The surface that this nanobody covered on its target, a bacteriocin immunity protein from Ligilactobacillus, was almost entirely helical, with charged side chains set among hydrophobic ones. All structures and changes in binding described here were computed, and none was measured.

Target sequence: MINWFSGGKERSKNTIDLLIDLHKSFSDSDSYSEKEVCELIRKYIRELKNPSYPVPYILNNFNLEFSKLLRIYKINLTDYQSNLLKCIRKVSNIRYGFNI

Starting nanobody: QVQLQESGGGLVQAGGSLRLSCAASGRTFSIPVMGWYRQAPGKERELVATIRRSGGTNYADSVRGRFTIARDNAKNTVYLQMNSLNPEDTAVYYCNAATIDDNGDYINYYWGQGTQVTVSS

Co-folded model of the target and the binder:
Amino acid sequence: MINWFSGGKERSKNTIDLLIDLHKSFSDSDSYSEKEVCELIRKYIRELKNPSYPVPYILNNFNLEFSKLLRIYKINLTDYQSNLLKCIRKVSNIRYGFNI
Amino acid sequence: QVQLQESGGGLVQAGGSLRLSCAASGRTFSIPVMGWYRQAPGKERELVATIRRSGGTNYADSVRGRFTIARDNAKNTVYLQMNSLNPEDTAVYYCNAATIDDNGDYINYYWGQGTQVTVSS
Repeated sequence: MINWFSGGKERSKNTIDLLIDLHKSFSDSDSYSEKEVCELIRKYIRELKNPSYPVPYILNNFNLEFSKLLRIYKINLTDYQSNLLKCIRKVSNIRYGFNI
Repeated sequence: QVQLQESGGGLVQAGGSLRLSCAASGRTFSIPVMGWYRQAPGKERELVATIRRSGGTNYADSVRGRFTIARDNAKNTVYLQMNSLNPEDTAVYYCNAATIDDNGDYINYYWGQGTQVTVSS
């Protein structure tokens, strides 16, 4: 059976898994700044489980808030973290209506 | 609750290969993220590789191109193929699984007991 309406739900699940992966990369630290990052990631995981907006829009907001925390706390990303963020940014850069 | 059992560690000469396995058991067959971490003596534990349910992977730069992570969702098993090993890869390797509750409030992390990998020169 082909599920024509599961694409957004599947994208939301895959995006949640990306955020879980990113959360783990910060969660082994006791630093206050990295705990703040973990809380932000968890906030957006919750949003993605019951989305009020399309996934790319939610992730654009995540990207803005995340970048702000990196600047405020002067967090240097590992290459691992940077690669995960590239994946997340690809999802957030899907433009509404351009492909229809 | 998820239980993780690692296998496949051992002693290998530099340039050699090892394949680690980690079988997950319990009530969570749809595990969002599985992965491998390692800890060398006197060092902090570091992330090596992760694999998501979709098959998407991510690697630490120190292992990229040499290590390959794969998972078998039907067996709830994750594998780490380690090629071109060097002495800096010597560590205890830990399997990890991450789950999330239905509401998205709690991310739970599960760890294996670890398997020793020793690379001699």

Residues were numbered sequentially along each chain, not by an antibody scheme. At the outset, the binder's CDR1 lay over target I20, its CDR2 met D17, D21 and Y80, and its CDR3 reached H23, K24 and the stretch from R42 to K49. Each mutant was compared with its parent, the best design up to that point.

## Mutant 1

After D to S at position 105 and Y to K at position 109, predicted binding fell sharply. Binder D105 had formed a salt bridge with target R46, while Y109 had packed against and hydrogen-bonded to target H23 and K24. The mutant had no reliable pose. Losing the bridge or bringing a positive charge near K24 could each have been responsible.

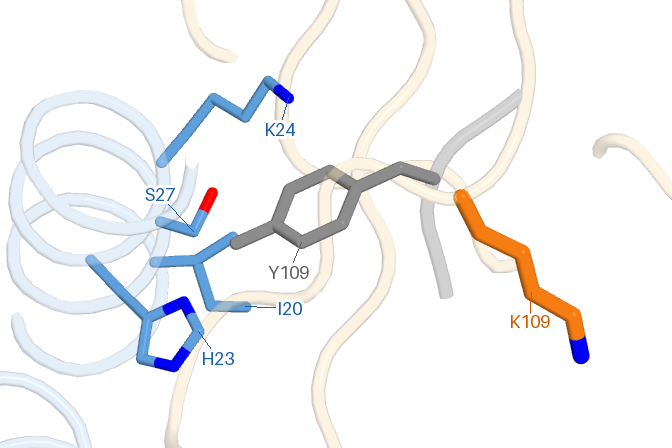
Y to K at position 109, overlaid on the parent's pose near target H23 and K24, with the old side chain gray, the new one orange and target residues blue. Throughout, dashed lines are the polar contacts of just the one model drawn; the description keeps to bonds found in a majority of the models.

## Mutant 2

The mutant with I to V at position 100 looked like a better binder in the model. In CDR3, isoleucine had touched target I20, I45 and K49. Valine kept I20 and K49, while binder I107 took over I45, suggesting that the smaller side chain let the loop settle differently. This became the parent.

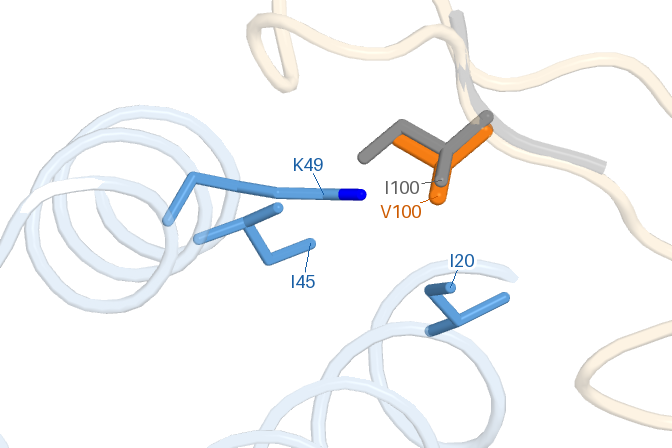
I to V at position 100, with target I20, I45 and K49.

## Mutant 3

Owing to R to W at position 52, the predicted complex weakened greatly. The CDR2 arginine had rested on target D17 and L18 and formed a salt bridge with D21. Tryptophan removed that charge pairing, and with these neighbors no convincing pose emerged.

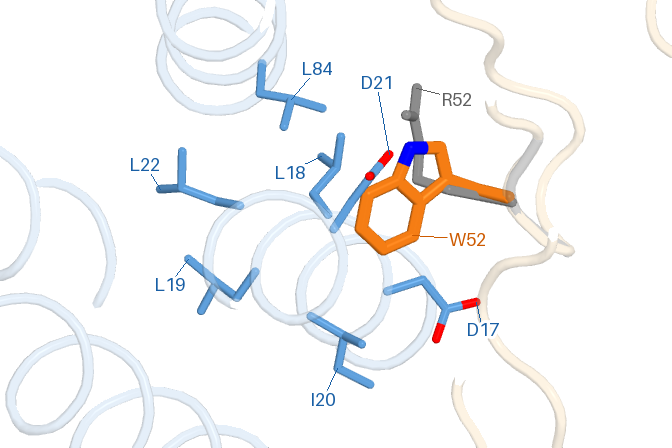
R to W at position 52, overlaid on the parent's pose near target D17, L18 and D21.

## Mutant 4

Next came R to W at position 52, R to S at position 53, S to N at position 54 and G to S at position 104. Together they helped predicted binding. Binder W52 hydrogen-bonded to target D21 and, beyond arginine's contacts, reached hydrophobic L84 and C87. S53 replaced a salt bridge to target D17 with hydrogen bonds and removed a positive charge beside target K13. N54 packed against target N14, and the backbone of S104 bonded to target K49.

Tryptophan had failed alone, so its fit evidently depended on its companions, perhaps on the smaller neighbor at 53. No single mutation could be credited, and the whole set passed into the new parent.

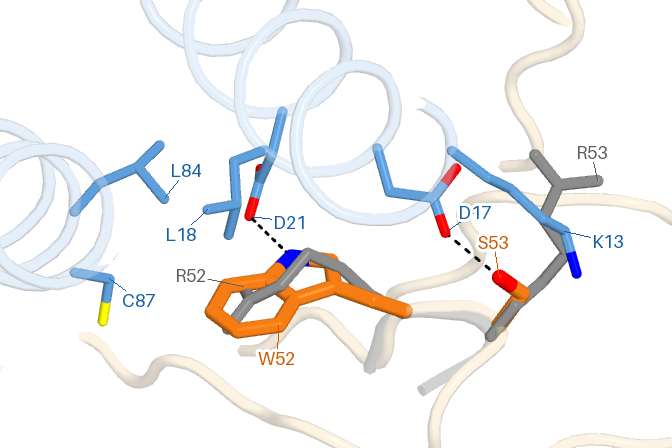
R to W at position 52 and R to S at position 53, with target K13, D17, L18, D21, L84 and C87.

## Mutant 5

The model indicated that M to Y at position 34, S to K at position 53, N to H at position 58 and Y to Q at position 106 greatly weakened the interface. Binder K53 lost serine's hydrogen bonds to target D17. H58 gave up asparagine's bond to the backbone of target Y80 and engaged M1 and I2 instead. Y34 and Q106 made no lasting contact, and binder V33 left target D17 and I20. The blame could not be apportioned.

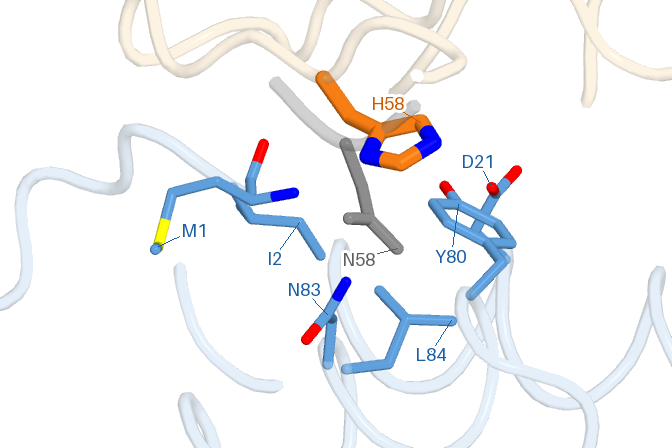
N to H at position 58, with target M1, I2 and Y80.

## Mutant 6

With S to D at position 53, N to R at position 54, Y to L at position 59 and S to N at position 104, computed binding dropped steeply. No dependable pose remained. Binder S53 had hydrogen-bonded to target D17, so an aspartate there may have been repelled, although the other mutations were not tested separately.

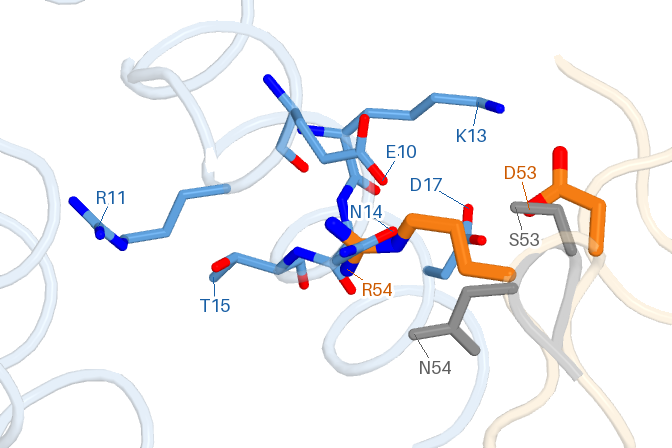
S to D at position 53 and N to R at position 54, overlaid on the parent's pose near target K13, N14 and D17.

## Mutant 7

The mutant with N to S at position 103 was predicted to bind about as well as the parent. Both side chains merely grazed target K49, leaving little to gain or lose. The mutation was not retained.

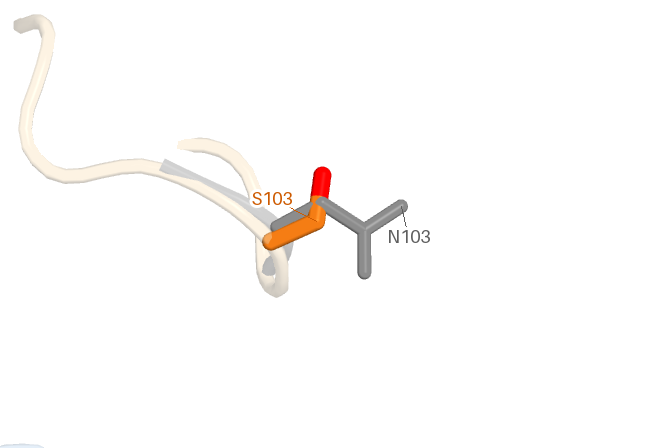
N to S at position 103, with no target residue near enough to be drawn.

## Mutant 8

V to I at position 33 weakened the modelled complex. Both residues packed against target D17 and I20, so the contacts did not explain the decline. The extra methyl group may have crowded this part of CDR1.

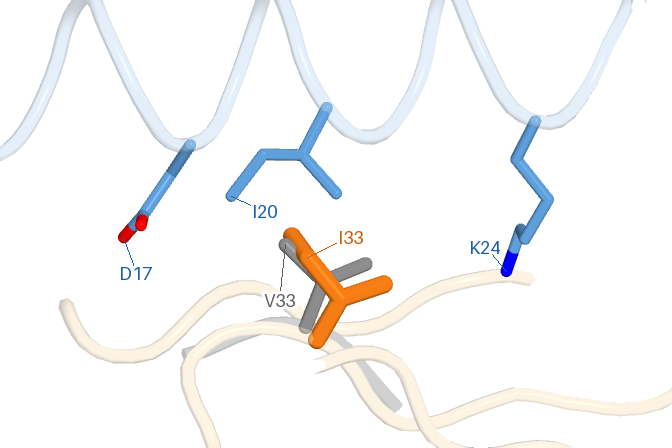
V to I at position 33, with target D17, I20 and K24.

## Mutant 9

Another mutant combined P to F at position 32, V to S at position 33, N to S at position 54 and S to G at position 104. Predicted binding suffered badly, and the pose became uncertain. Binder P32 and V33 had both covered target I20, and serine would be a poor partner for that hydrophobic side chain. The reversions at 54 and 104 may also have contributed.

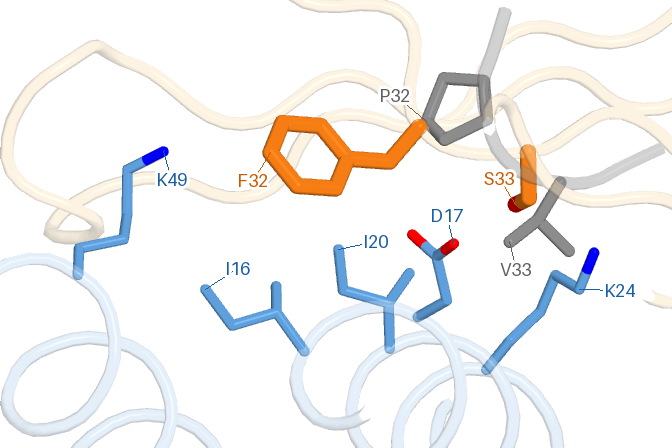
P to F at position 32 and V to S at position 33, with target D17 and I20.

## Mutant 10

According to the model, N to I at position 54 greatly weakened the interface. Isoleucine still touched target N14, and the only lost contact lay elsewhere, between binder I107 and target I20. This hardly accounted for so large an effect, though a branched hydrophobic residue may have suited the polar surroundings poorly.

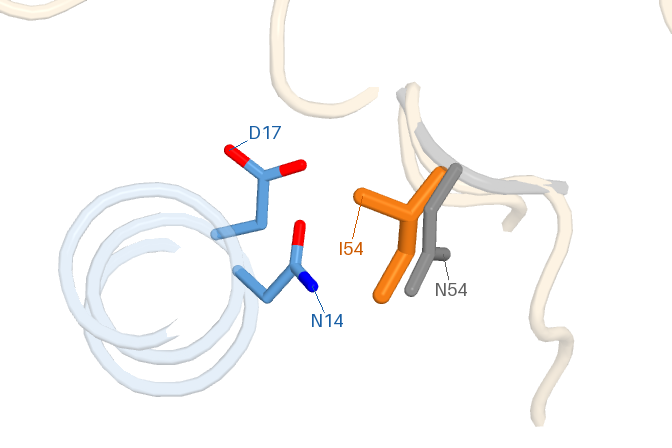
N to I at position 54, with target N14 and D17.

## Mutant 11

After Y to D at position 109, predicted binding moved far downward, with no credible pose. Aspartate might have complemented target K24 in charge, but it probably could not replace the tyrosine's reach and broad packing across target H23 and K24.

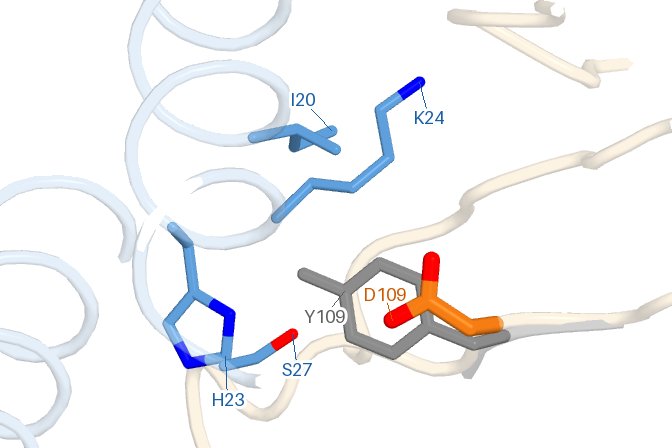
Y to D at position 109, overlaid on the parent's pose near target H23 and K24.

## Mutant 12

The mutant with Y to I at position 59, N to E at position 103, S to A at position 104 and Y to F at position 109 looked like a far worse binder in the model. It found no settled pose. Binder F109 kept the ring but lacked the hydroxyl for hydrogen bonding at target H23, a plausible cause that the accompanying mutations left unproven.

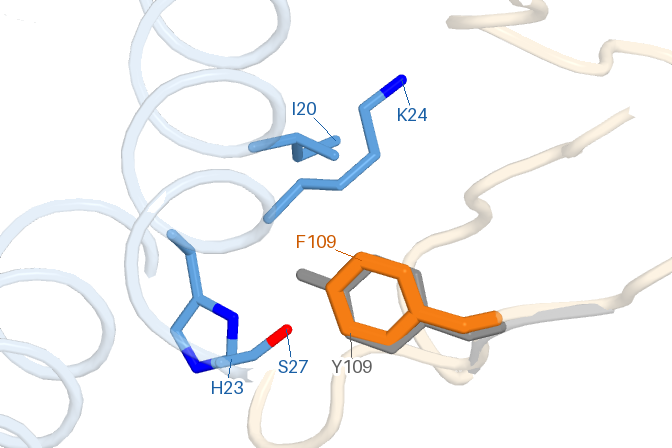
Y to F at position 109, overlaid on the parent's pose near target H23 and K24.

## Mutant 13

Owing to V to S at position 33, S to K at position 53, N to I at position 58 and S to G at position 104, the computed complex weakened. Binder S33 traded packing on target D17 and I20 for a hydrogen bond to D21, while binder T50 lost its own bond to D21. I58 packed against target Y80, N83 and L84 but no longer bonded to Y80's backbone. K53 and G104 lost their bonds to target D17 and K49, respectively. The new contacts apparently did not repay these losses.

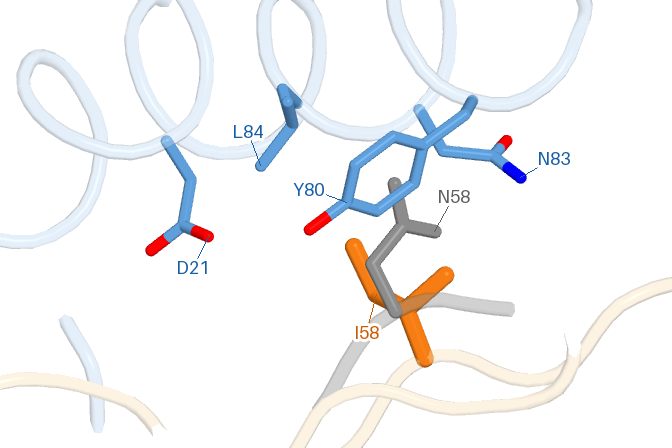
N to I at position 58, with target Y80, N83 and L84.

## Mutant 14

T to V at position 50 severely hurt predicted binding and left no trustworthy pose. The threonine had hydrogen-bonded to target D21, K24 and Y80. Valine has nearly the same shape but no hydroxyl, which pointed to that polar network as the requirement.

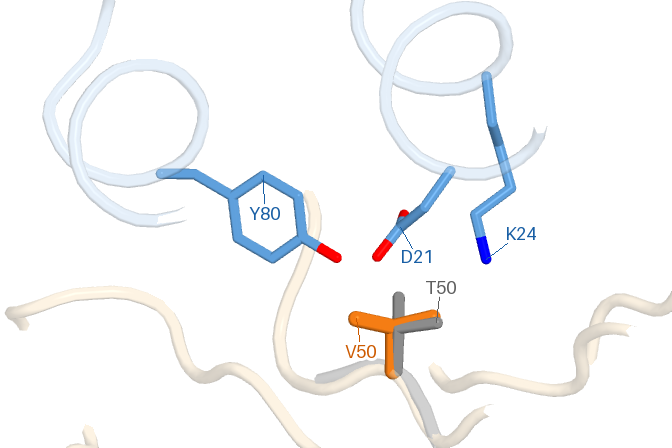
T to V at position 50, overlaid on the parent's pose near target D21, K24 and Y80.

## Mutant 15

The model indicated that D to Q at position 101 and Y to A at position 109 weakened the interface drastically, leaving the pose unresolved. Binder D101 had bonded to target K49 through its backbone, which glutamine could in principle preserve. Removing the ring from target H23 and K24 was the likelier cause, consistent with the other replacements at 109.

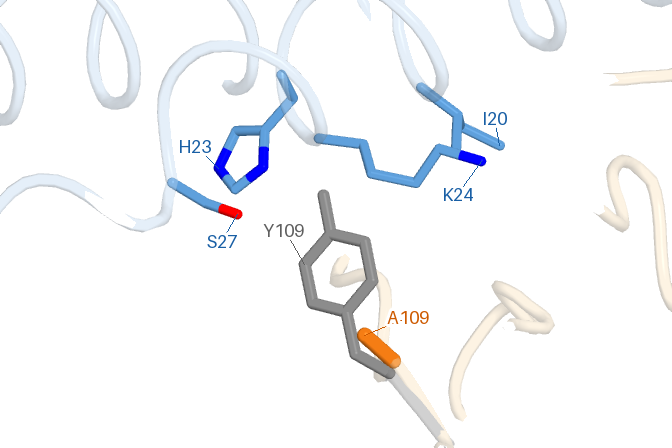
Y to A at position 109, overlaid on the parent's pose near target H23 and K24.

## Mutant 16

With P to F at position 32 and T to N at position 99, predicted binding rose. Binder F32 lost proline's contact with target I20, and N99 only brushed target K13 and I20. The gains lay elsewhere: the backbone of binder I31 bonded to target K13, while N58 reached target L84 and V100 reached target I45. Binder T50 and Y109 lost their hydrogen bonds to target K24. The benefit seemed indirect, perhaps from loop rearrangement, and both mutations were kept.

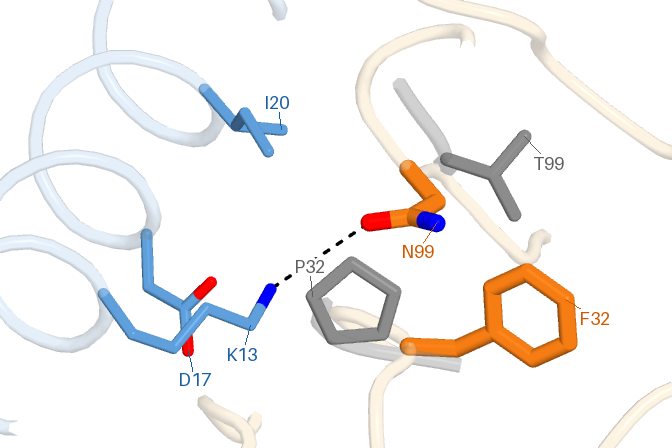
P to F at position 32 and T to N at position 99, with target K13, D17 and I20.

## What the target favored

Mutant 16 was the best design overall, predicted to bind far better than the starting nanobody. It carried F32, W52, S53, N54, N99, V100 and S104.

Final nanobody: QVQLQESGGGLVQAGGSLRLSCAASGRTFSIFVMGWYRQAPGKERELVATIWSNGGTNYADSVRGRFTIARDNAKNTVYLQMNSLNPEDTAVYYCNAANVDDNSDYINYYWGQGTQVTVSS

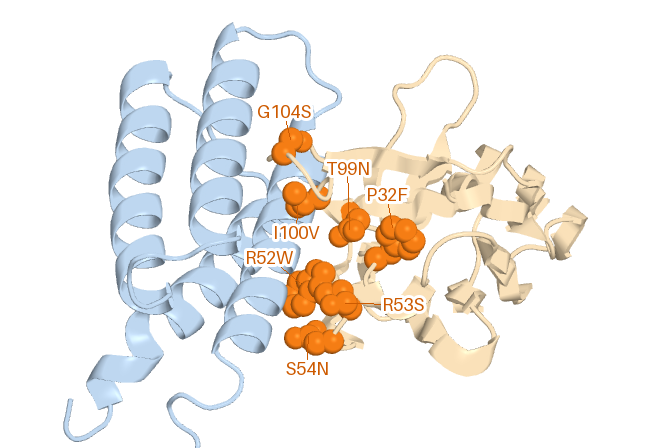
The final complex, with the target pale blue, the binder pale orange and side chains that differ from the start shown as orange spheres.

The predictions favored a hydroxyl at binder position 50, facing target D21 and Y80, and a tyrosine at 109, across target H23 and K24. Around target I20, valine did better than isoleucine at both 33 and 100. Tryptophan at 52 bridged polar D21 and hydrophobic L84 of the target, but was favored only when introduced with S53, N54 and S104. Binder N58 at target Y80 and D105 at target R46 also persisted, though neither was tested alone.

The predictions argued against replacing Y109, putting hydrophobic residues at 50 or 54, or introducing W52 by itself. Lysine or aspartate at 53 and serine at 33 appeared only in unfavorable combinations, and so called for caution.